Substitutions in a minibinder against a tail fiber assembly protein

Target, the tail fiber assembly protein: MTQHYVGEKIVLAWPEAKDGKEGYAVKYEDGYVSWSPREVFDKAYISLGHIGHLQPHQQRVVAELAQLNEKIAKLEAFTAREDFEKIAGDEALILAYQLKYMKHYAEALGERVGLWPME

Starting minibinder: DPDYVSPLAVKVMRFIQNMADKIDKAGGSERGKRLLRRIILSFREDDEDFQRYLKSKRFRKDLKDPDYRRKYKLVMKFGQ

The two are predicted to dock like this:
């Protein structure tokens, strides 16, 4: 029996050219290191900055906020389209309502992050 | 800017009006009516851009259009 799953991970990465291509060395939680072309990495990951000084649960909040802000920006861009209502149809109002609460949630997460020490 | 009106706020009012119009014409479930009311109240009472629109010259101009005015009356009704 098959079903769909979603997961996510926080990695360490640093710029590294390989075979003449710009990209990143990527280190996973188990210590394995891979290499990714820049364009592939940039589509898959959002920079969190330096968060090694934070506890694991704090790192997850920083990650959640970063991902939420990206989703907010994309939804804002969608709602700003001239043809938004035509494309979204009956969902247009619900999407605007959703965006409102996404922003409020991001504000709350930002306040939590703001209480934590900077490195 | 005291005259700035968020384009999204203007769209949100249009979306609310269209939903209210659909429910008024075709009927809606009690659950759908409660959700619409909750959304209206949320924007009216807890969204600064929407509140600014309602106080704006743009809103007063929009109210001169008979179709807009008719739909806005539905919004007031559903948001009671």
């Amino acid at each position: 029996m098959t079903q769909h799953y979603v997961g996510e991970k926080i990695v360490l990465a640093w710029p590294e050219a390989k075979d003449g291509k710009e990209g990143y060395a990527v280190k996973y939680e188990d210590g394995y290191v891979s290499w990714s072309p820049r364009e592939v990495f940039d589509k898959a990951y959002i920079s969190l900055g330096h968060i090694g000084h934070l506890q694991p649960h704090q790192q997850r909040v920083v990650a959640e906020l970063a991902q939420l802000n990206e989703k907010i920006a994309k939804l804002e861009a969608f709602t700003a389209r001239e043809d938004f209502e035509k494309i979204a149809g009956d969902e247009a109002l619900i999407l605007a309502y959703q965006l409102k609460y996404m922003k409020h949630y991001a504000e709350a997460l930002g306040e939590r992050v703001g209480l934590w020490p900077m490195e | 800017d005291p005259d700035y009106v968020s384009p999204l706020a203007v769209k949100v009012m249009r979306f609310i009006q269209n939903m209210a119009d659909k429910i008024d014409k075709a009927g809606g479930s009690e659950r759908g009516k409660r959700l619409l009311r909750r959304i209206i109240l949320s924007f009216r009472e807890d969204d600064e851009d929407f509140q600014r629109y309602l106080k704006s010259k743009r809103f007063r101009k929009d109210l001169k259009d008979p179709d807009y005015r008719r739909k806005y009356k539905l919004v007031m009704k559903f948001g009671q």

Every structure and effect described here was predicted by computer, and none was measured.

The first design made the binder substitutions Leu8→Met/Val12→Ala/Asp46→Ser. On the first helix, Leu8 had grazed the target's Thr79 and Leu99, and Val12 its Leu93 and Ala96. On the second, Asp46 had held the target's Lys100 through a salt bridge and a backbone hydrogen bond. The prediction was greatly reduced binding, with no reliable placement of the binder. Serine is uncharged and cannot form that salt bridge, a plausible cost, though the other substitutions may have contributed.

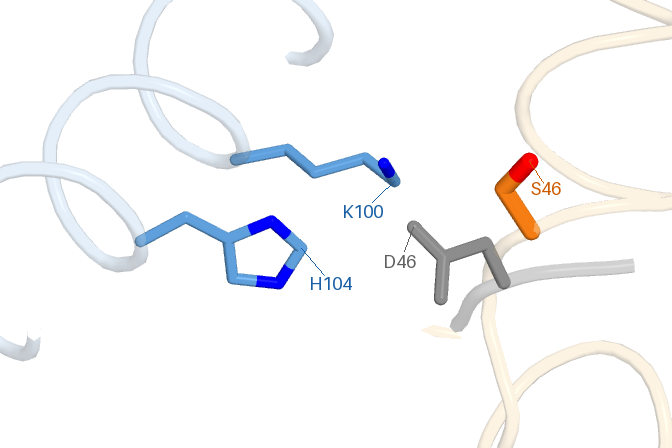
Asp46→Ser near the target's Lys100 and His104, with the old side chain gray, the new one orange and target residues blue. Each close-up shows one of several predicted models, with close polar atoms joined by dashes; some don't hold up in repeat predictions, and the text doesn't count them.

Next came Asn18→Ile/Phe43→Ile/Asp47→Leu. Asn18, on the first helix, had hydrogen-bonded to the target's Glu85. Phe43, on the second, had rested against its Tyr97 and Lys100, and the loop residue Asp47 against Lys100. With these substitutions, the modelled complex was far weaker than the starting design, which remained the incumbent. No trustworthy arrangement emerged. Polar groups near charged partners had gone, along with an aromatic ring, and their effects could not be separated.

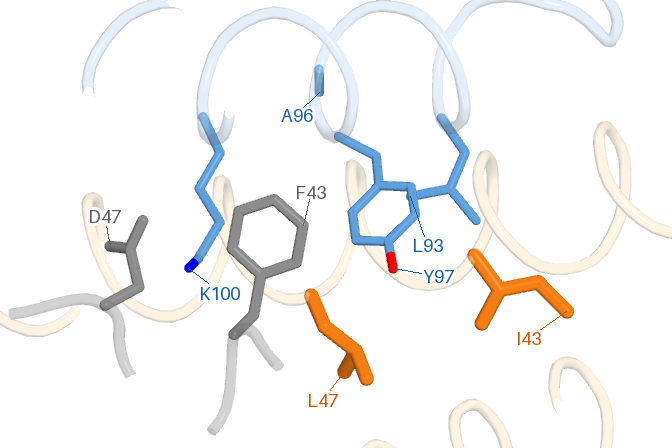
Phe43→Ile/Asp47→Leu laid onto the earlier pose, with the target's Leu93, Ala96, Tyr97 and Lys100.

Leu8→Ala/Asp46→Glu shortened the binder side chain that brushed the target's Thr79 and Leu99 and lengthened the one paired with Lys100. The variant's predicted affinity was lower than the incumbent's. Ala8 had no lasting contact, while Glu46 kept the salt bridge but not the backbone hydrogen bond. Preserving the charge was apparently not enough to offset these losses.

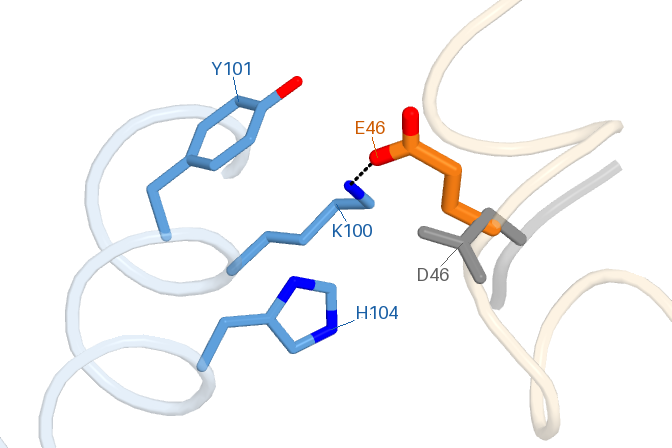
Asp46→Glu beside the target's Lys100, Tyr101 and His104.

In Asn18→His/Ser42→Glu, the binder residues replaced had both made hydrogen bonds: Asn18 to the target's Glu85, and Ser42, on the second helix, to Lys100 and Tyr101. Introduced into the incumbent, the pair produced a computed loss in binding. His18 only skimmed the target's Asp90, whereas Glu42 lay against Tyr97 and Tyr101 and hydrogen-bonded to both. The salt bridge to Lys100 passed from the binder's Asp46 to Asp47, suggesting that the new contacts disturbed a useful pairing.

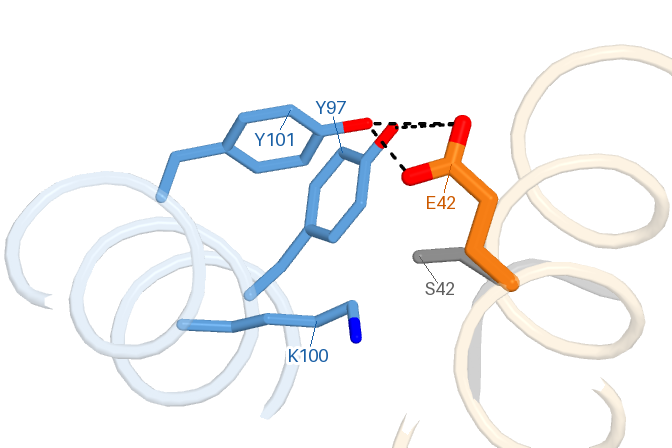
Ser42→Glu among the target's Tyr97, Lys100 and Tyr101.

Phe15→Trp/Leu36→Tyr/Ile39→Leu altered the binder residues around the target's Leu93. Phe15, on the first helix, had lain against Phe84, Glu85, Ala92 and Leu93. On the second, Leu36 had grazed Leu93, and Ile39 had sat against Leu93 and Tyr97. The predicted verdict was weaker binding. Tyr36 and Leu39 kept the old contacts, and Trp15 additionally reached Ala96 and hydrogen-bonded to Glu85. However, the binder's Arg14 lost its salt bridge to Glu85, Asn18 its hydrogen bond to the same residue, and Lys11 its bond to the Arg81 backbone. The bulky indole may have crowded its polar neighbours.

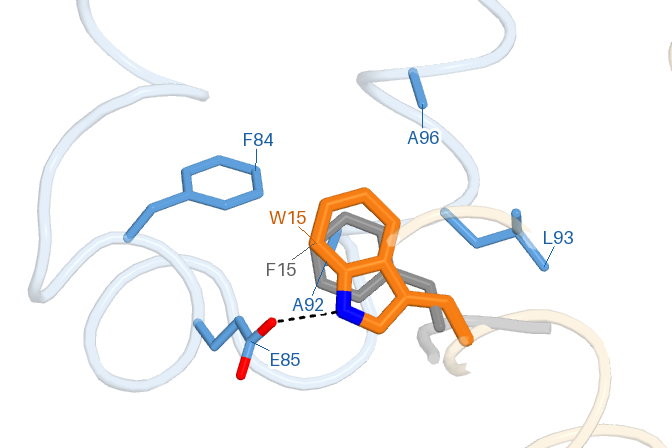
Phe15→Trp with the target's Phe84, Glu85, Ala92, Leu93 and Ala96.

The following design tested Met19→Arg/Lys22→Arg on the first helix. Met19 had lightly touched the target's Asp90 and Leu93, and Lys22 had formed a salt bridge with Asp90. The prediction was enhanced binding, and this design became the incumbent. Arg19 hydrogen-bonded to the Asp90 backbone and leaned on Leu93, while Arg22 kept the salt bridge. The binder's Asn18 let go of Glu85. Long, positive side chains plausibly suited this acidic loop, though neither substitution could be credited individually.

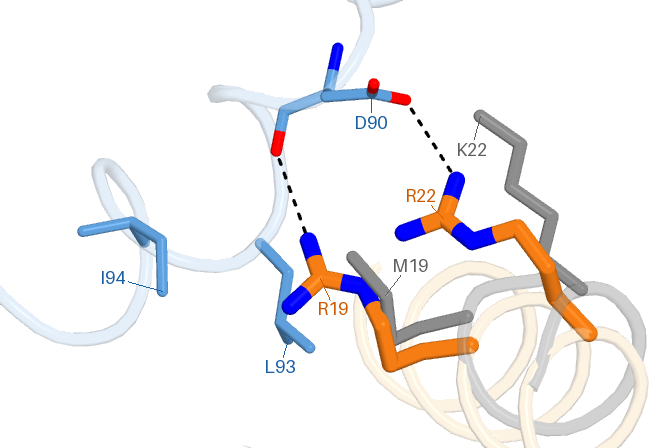
Met19→Arg/Lys22→Arg near the target's Asp90, Leu93 and Ile94.

Phe15→Gln, made alone, replaced the binder ring lying against the target's Phe84, Glu85, Ala92 and Leu93. When it was introduced, the modelled complex was tighter, and it was carried forward. Gln15 gave up Phe84 but stayed against the others and hydrogen-bonded to Glu85, and the binder's Lys11 now also rested on Glu85. Tryptophan had offered a hydrogen bond here too, so glutamine's advantage was probably that it supplied one while leaving its neighbours room.

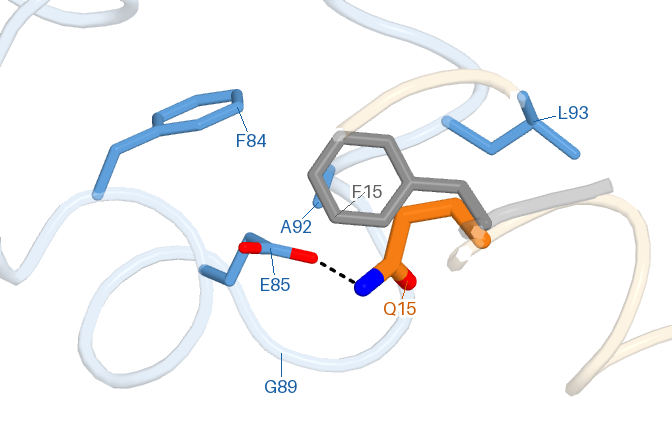
Phe15→Gln with the target's Phe84, Glu85, Gly89, Ala92 and Leu93.

Ser42→Leu/Phe43→Asp changed adjacent binder residues. In the incumbent, Ser42 hydrogen-bonded to the target's Tyr101, and Phe43 covered Ala96, Tyr97 and Lys100. The variant's affinity appeared far lower in the prediction, which found no dependable docking. Leucine has no hydroxyl to offer Tyr101, and aspartate would put a charge on a largely nonpolar patch, so either could have been costly.

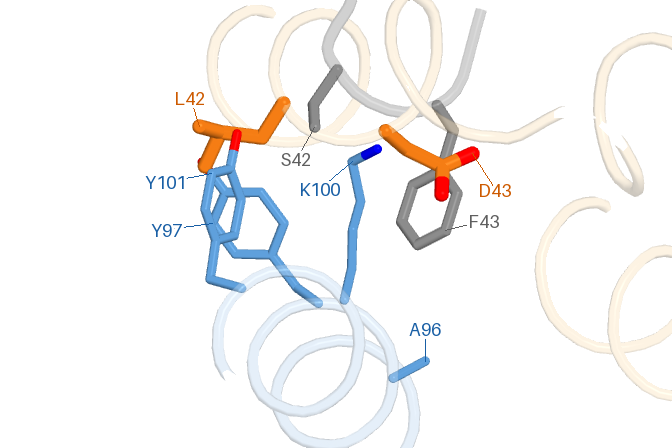
Ser42→Leu/Phe43→Asp laid onto the earlier pose, with the target's Ala96, Tyr97, Lys100 and Tyr101.

Phe43→Met changed only the binder residue covering the target's Ala96, Tyr97 and Lys100. In the incumbent, it produced a large loss in predicted binding and left the binder's position uncertain. Methionine is hydrophobic and fairly large, so greasiness alone seemed insufficient. The patch probably needed the flat, rigid face of a ring against the tyrosine and the lysine's carbon chain.

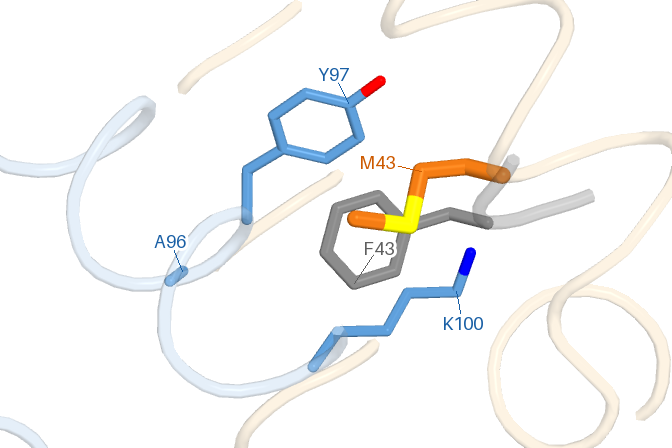
Phe43→Met by the target's Ala96, Tyr97 and Lys100.

Leu8→Asn/Arg14→Lys/Asp46→Gln spanned both binder helices. Leu8 had by then settled against the target's Thr79, Arg14 lay along Glu85 in a salt bridge, and Asp46 held Lys100. The computed verdict was much weaker binding, without a credible model of the complex. Lysine kept the charge at position 14, but position 8 lost its hydrophobic character and position 46 its charge, leaving several possible causes.

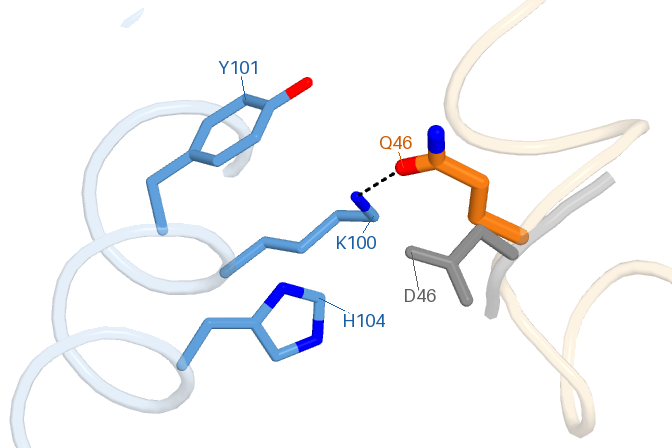
Asp46→Gln near the target's Lys100, Tyr101 and His104.

The next design was Leu8→Asn/Lys11→Asn. Leu8 had rested on the target's Thr79, while Lys11 had hydrogen-bonded to the backbone of Thr79 and Arg81 and lain against Glu85. The prediction was sharply reduced binding. Asn8 merely brushed Thr79 and Leu99, Asn11 brushed Thr79 and Phe84, and the binder's Phe43 slipped off Ala96. Asparagine was probably too short to reach the backbone carbonyls, which near the end of a helix are good partners for a lysine's amino group.

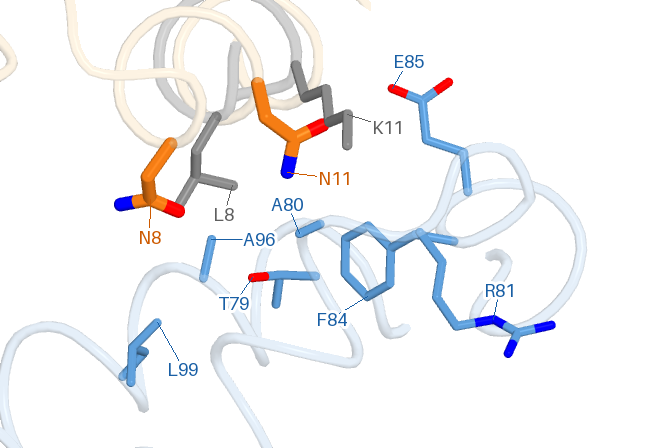
Leu8→Asn/Lys11→Asn with the target's Thr79, Ala80, Arg81, Phe84, Glu85, Ala96 and Leu99.

Lys11→Leu/Ser42→Lys replaced the binder's links to the target's Thr79 and Arg81 backbone and Glu85 at one end, and to Tyr101 at the other. With both present, the modelled complex was far weaker and had no well-defined arrangement. Leucine's side chain cannot donate hydrogen bonds, and Lys42 would bring positive charge near the target's Lys100. Either might explain the result.

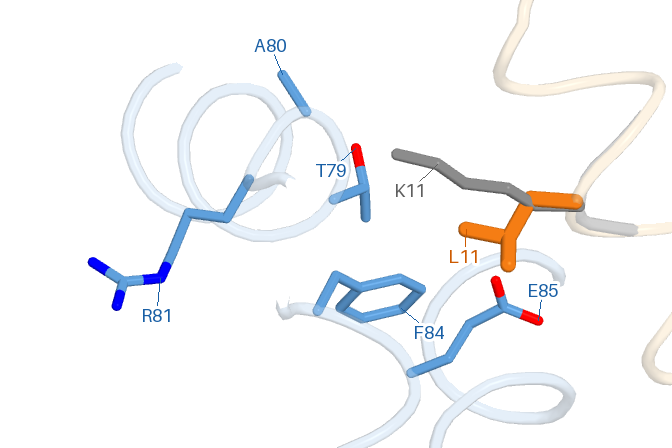
Lys11→Leu laid onto the earlier pose, with the target's Thr79, Ala80, Arg81, Phe84 and Glu85.

Then came Ser6→Lys/Ile16→Met/Arg22→Lys. Ser6, in a binder loop, had no persistent target contact. On the first helix, Ile16 touched the target's Leu93 and Arg22 paired with Asp90. The variant's predicted affinity was higher, making it the new incumbent. Lys6 stayed clear of the target, Met16 still touched Leu93, and the restored Lys22 kept the salt bridge. These unchanged partners did not explain the gain.

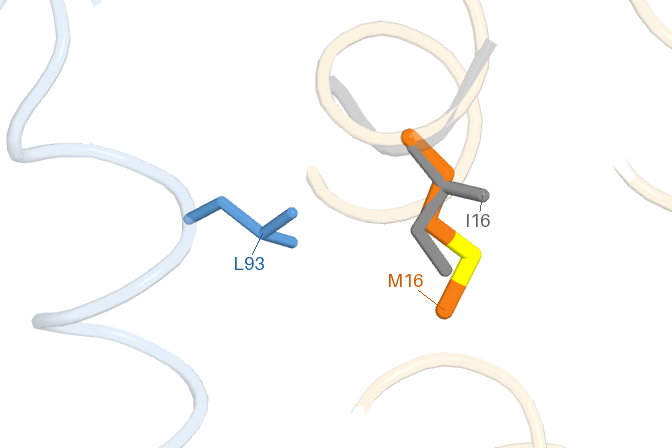
Ile16→Met beside the target's Leu93.

Val12→Ile/Phe43→Gln altered a binder residue that grazed the target's Leu93 and Ala96, along with the ring over Ala96, Tyr97 and Lys100. Added to the incumbent, it produced a large computed loss in binding. Ile12 settled onto Ala96, but Gln43 retained only a faint touch on Lys100. The binder's Leu8 left Thr79, and Asp46 lost its bonds to Lys100, with Asp47 taking over the salt bridge. Given the methionine result, the missing ring was the likelier cause.

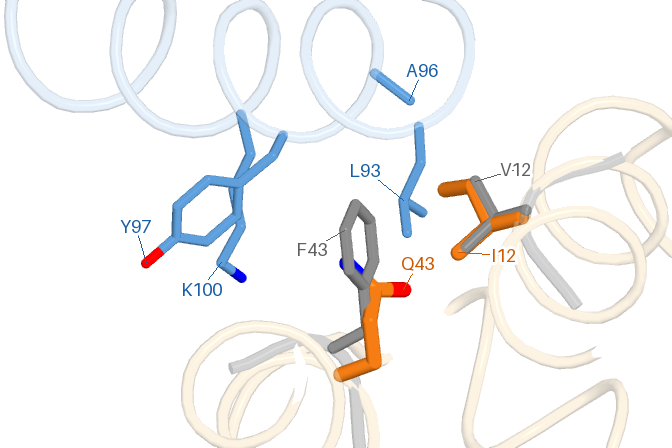
Val12→Ile/Phe43→Gln with the target's Leu93, Ala96, Tyr97 and Lys100.

Arg19→Asn shortened the binder side chain hydrogen-bonded to the backbone of the target's Asp90. The predicted verdict was essentially no difference, and the incumbent kept Arg19. Asn19 lost that bond and only skimmed Leu93. The bond therefore seemed dispensable in this background, even though it had arrived with an earlier improvement.

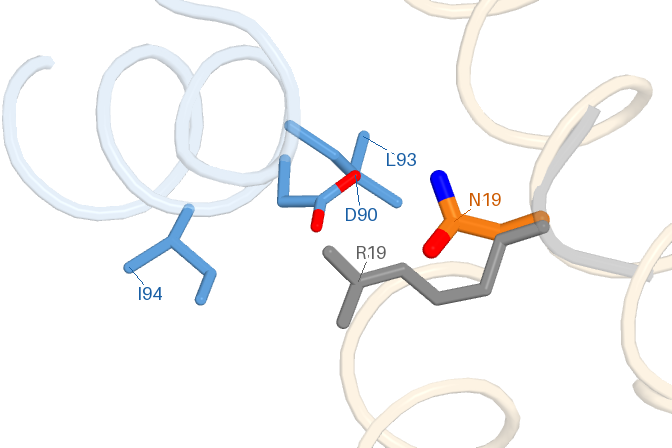
Arg19→Asn near the target's Asp90, Leu93 and Ile94.

Leu8→Ala was then examined alone, trimming the binder side chain that rested on the target's Thr79. The prediction was greatly reduced binding. Ala8 made no sustained contact, and the binder's Lys11 and Arg14 no longer lay against Glu85. Leucine's bulk probably helped seat this end of the helix, giving a modest-looking contact wider importance.

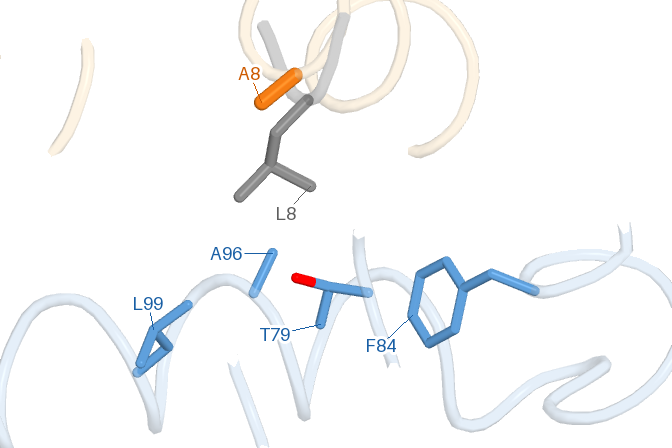
Leu8→Ala with the target's Thr79, Phe84, Ala96 and Leu99.

Arg14→Gln/Asp47→Glu replaced the binder arginine lying in a salt bridge along the target's Glu85, and the loop aspartate that grazed Lys100. When they were introduced, the modelled complex was far weaker, with no convincing placement. Losing the charge opposite Glu85 seemed the likelier cause, since position 47 stayed acidic, but neither substitution was tested alone.

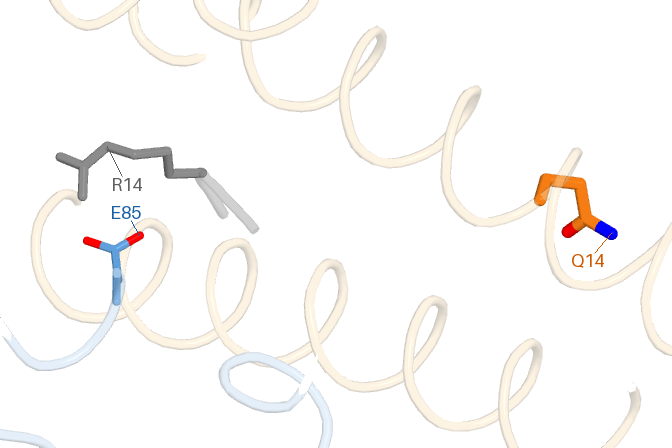
Arg14→Gln laid onto the earlier pose, with the target's Glu85.

The best design overall carried Ser6→Lys/Phe15→Gln/Ile16→Met/Met19→Arg, with position 22 back at lysine. Its interface was confidently modelled, and it was predicted to bind far better than the start.

Final minibinder: DPDYVKPLAVKVMRQMQNRADKIDKAGGSERGKRLLRRIILSFREDDEDFQRYLKSKRFRKDLKDPDYRRKYKLVMKFGQ

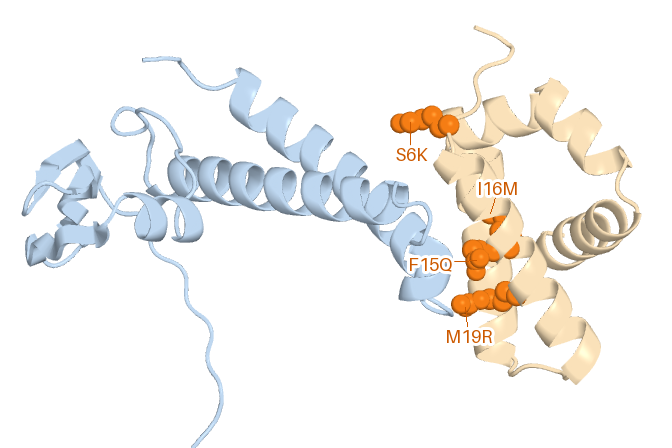
The whole final complex, with the target pale blue, the binder pale orange and side chains that differ from the start as orange spheres.

For this target, the predictions favored a first helix with leucine at binder position 8 against Thr79, lysine at 11 reaching the Thr79 and Arg81 backbone, and arginine at 14 and glutamine at 15 engaging Glu85. Position 22 held Asp90 with either lysine or arginine, and position 19 tolerated asparagine. Hydrophobic residues at 16 and 39 covered the target's Leu93. On the second helix, they favored phenylalanine at 43 over Ala96, Tyr97 and Lys100, flanked by serine at 42 for Tyr101 and aspartate at 46 for Lys100.

The clearest things to avoid, each supported by a single substitution, were shrinking Leu8 and giving up the ring of Phe43. Designs that added bulk at 15 or replaced Lys11, Arg14, Ser42 or Asp46 also had weaker predicted binding, although that evidence came only from combined substitutions.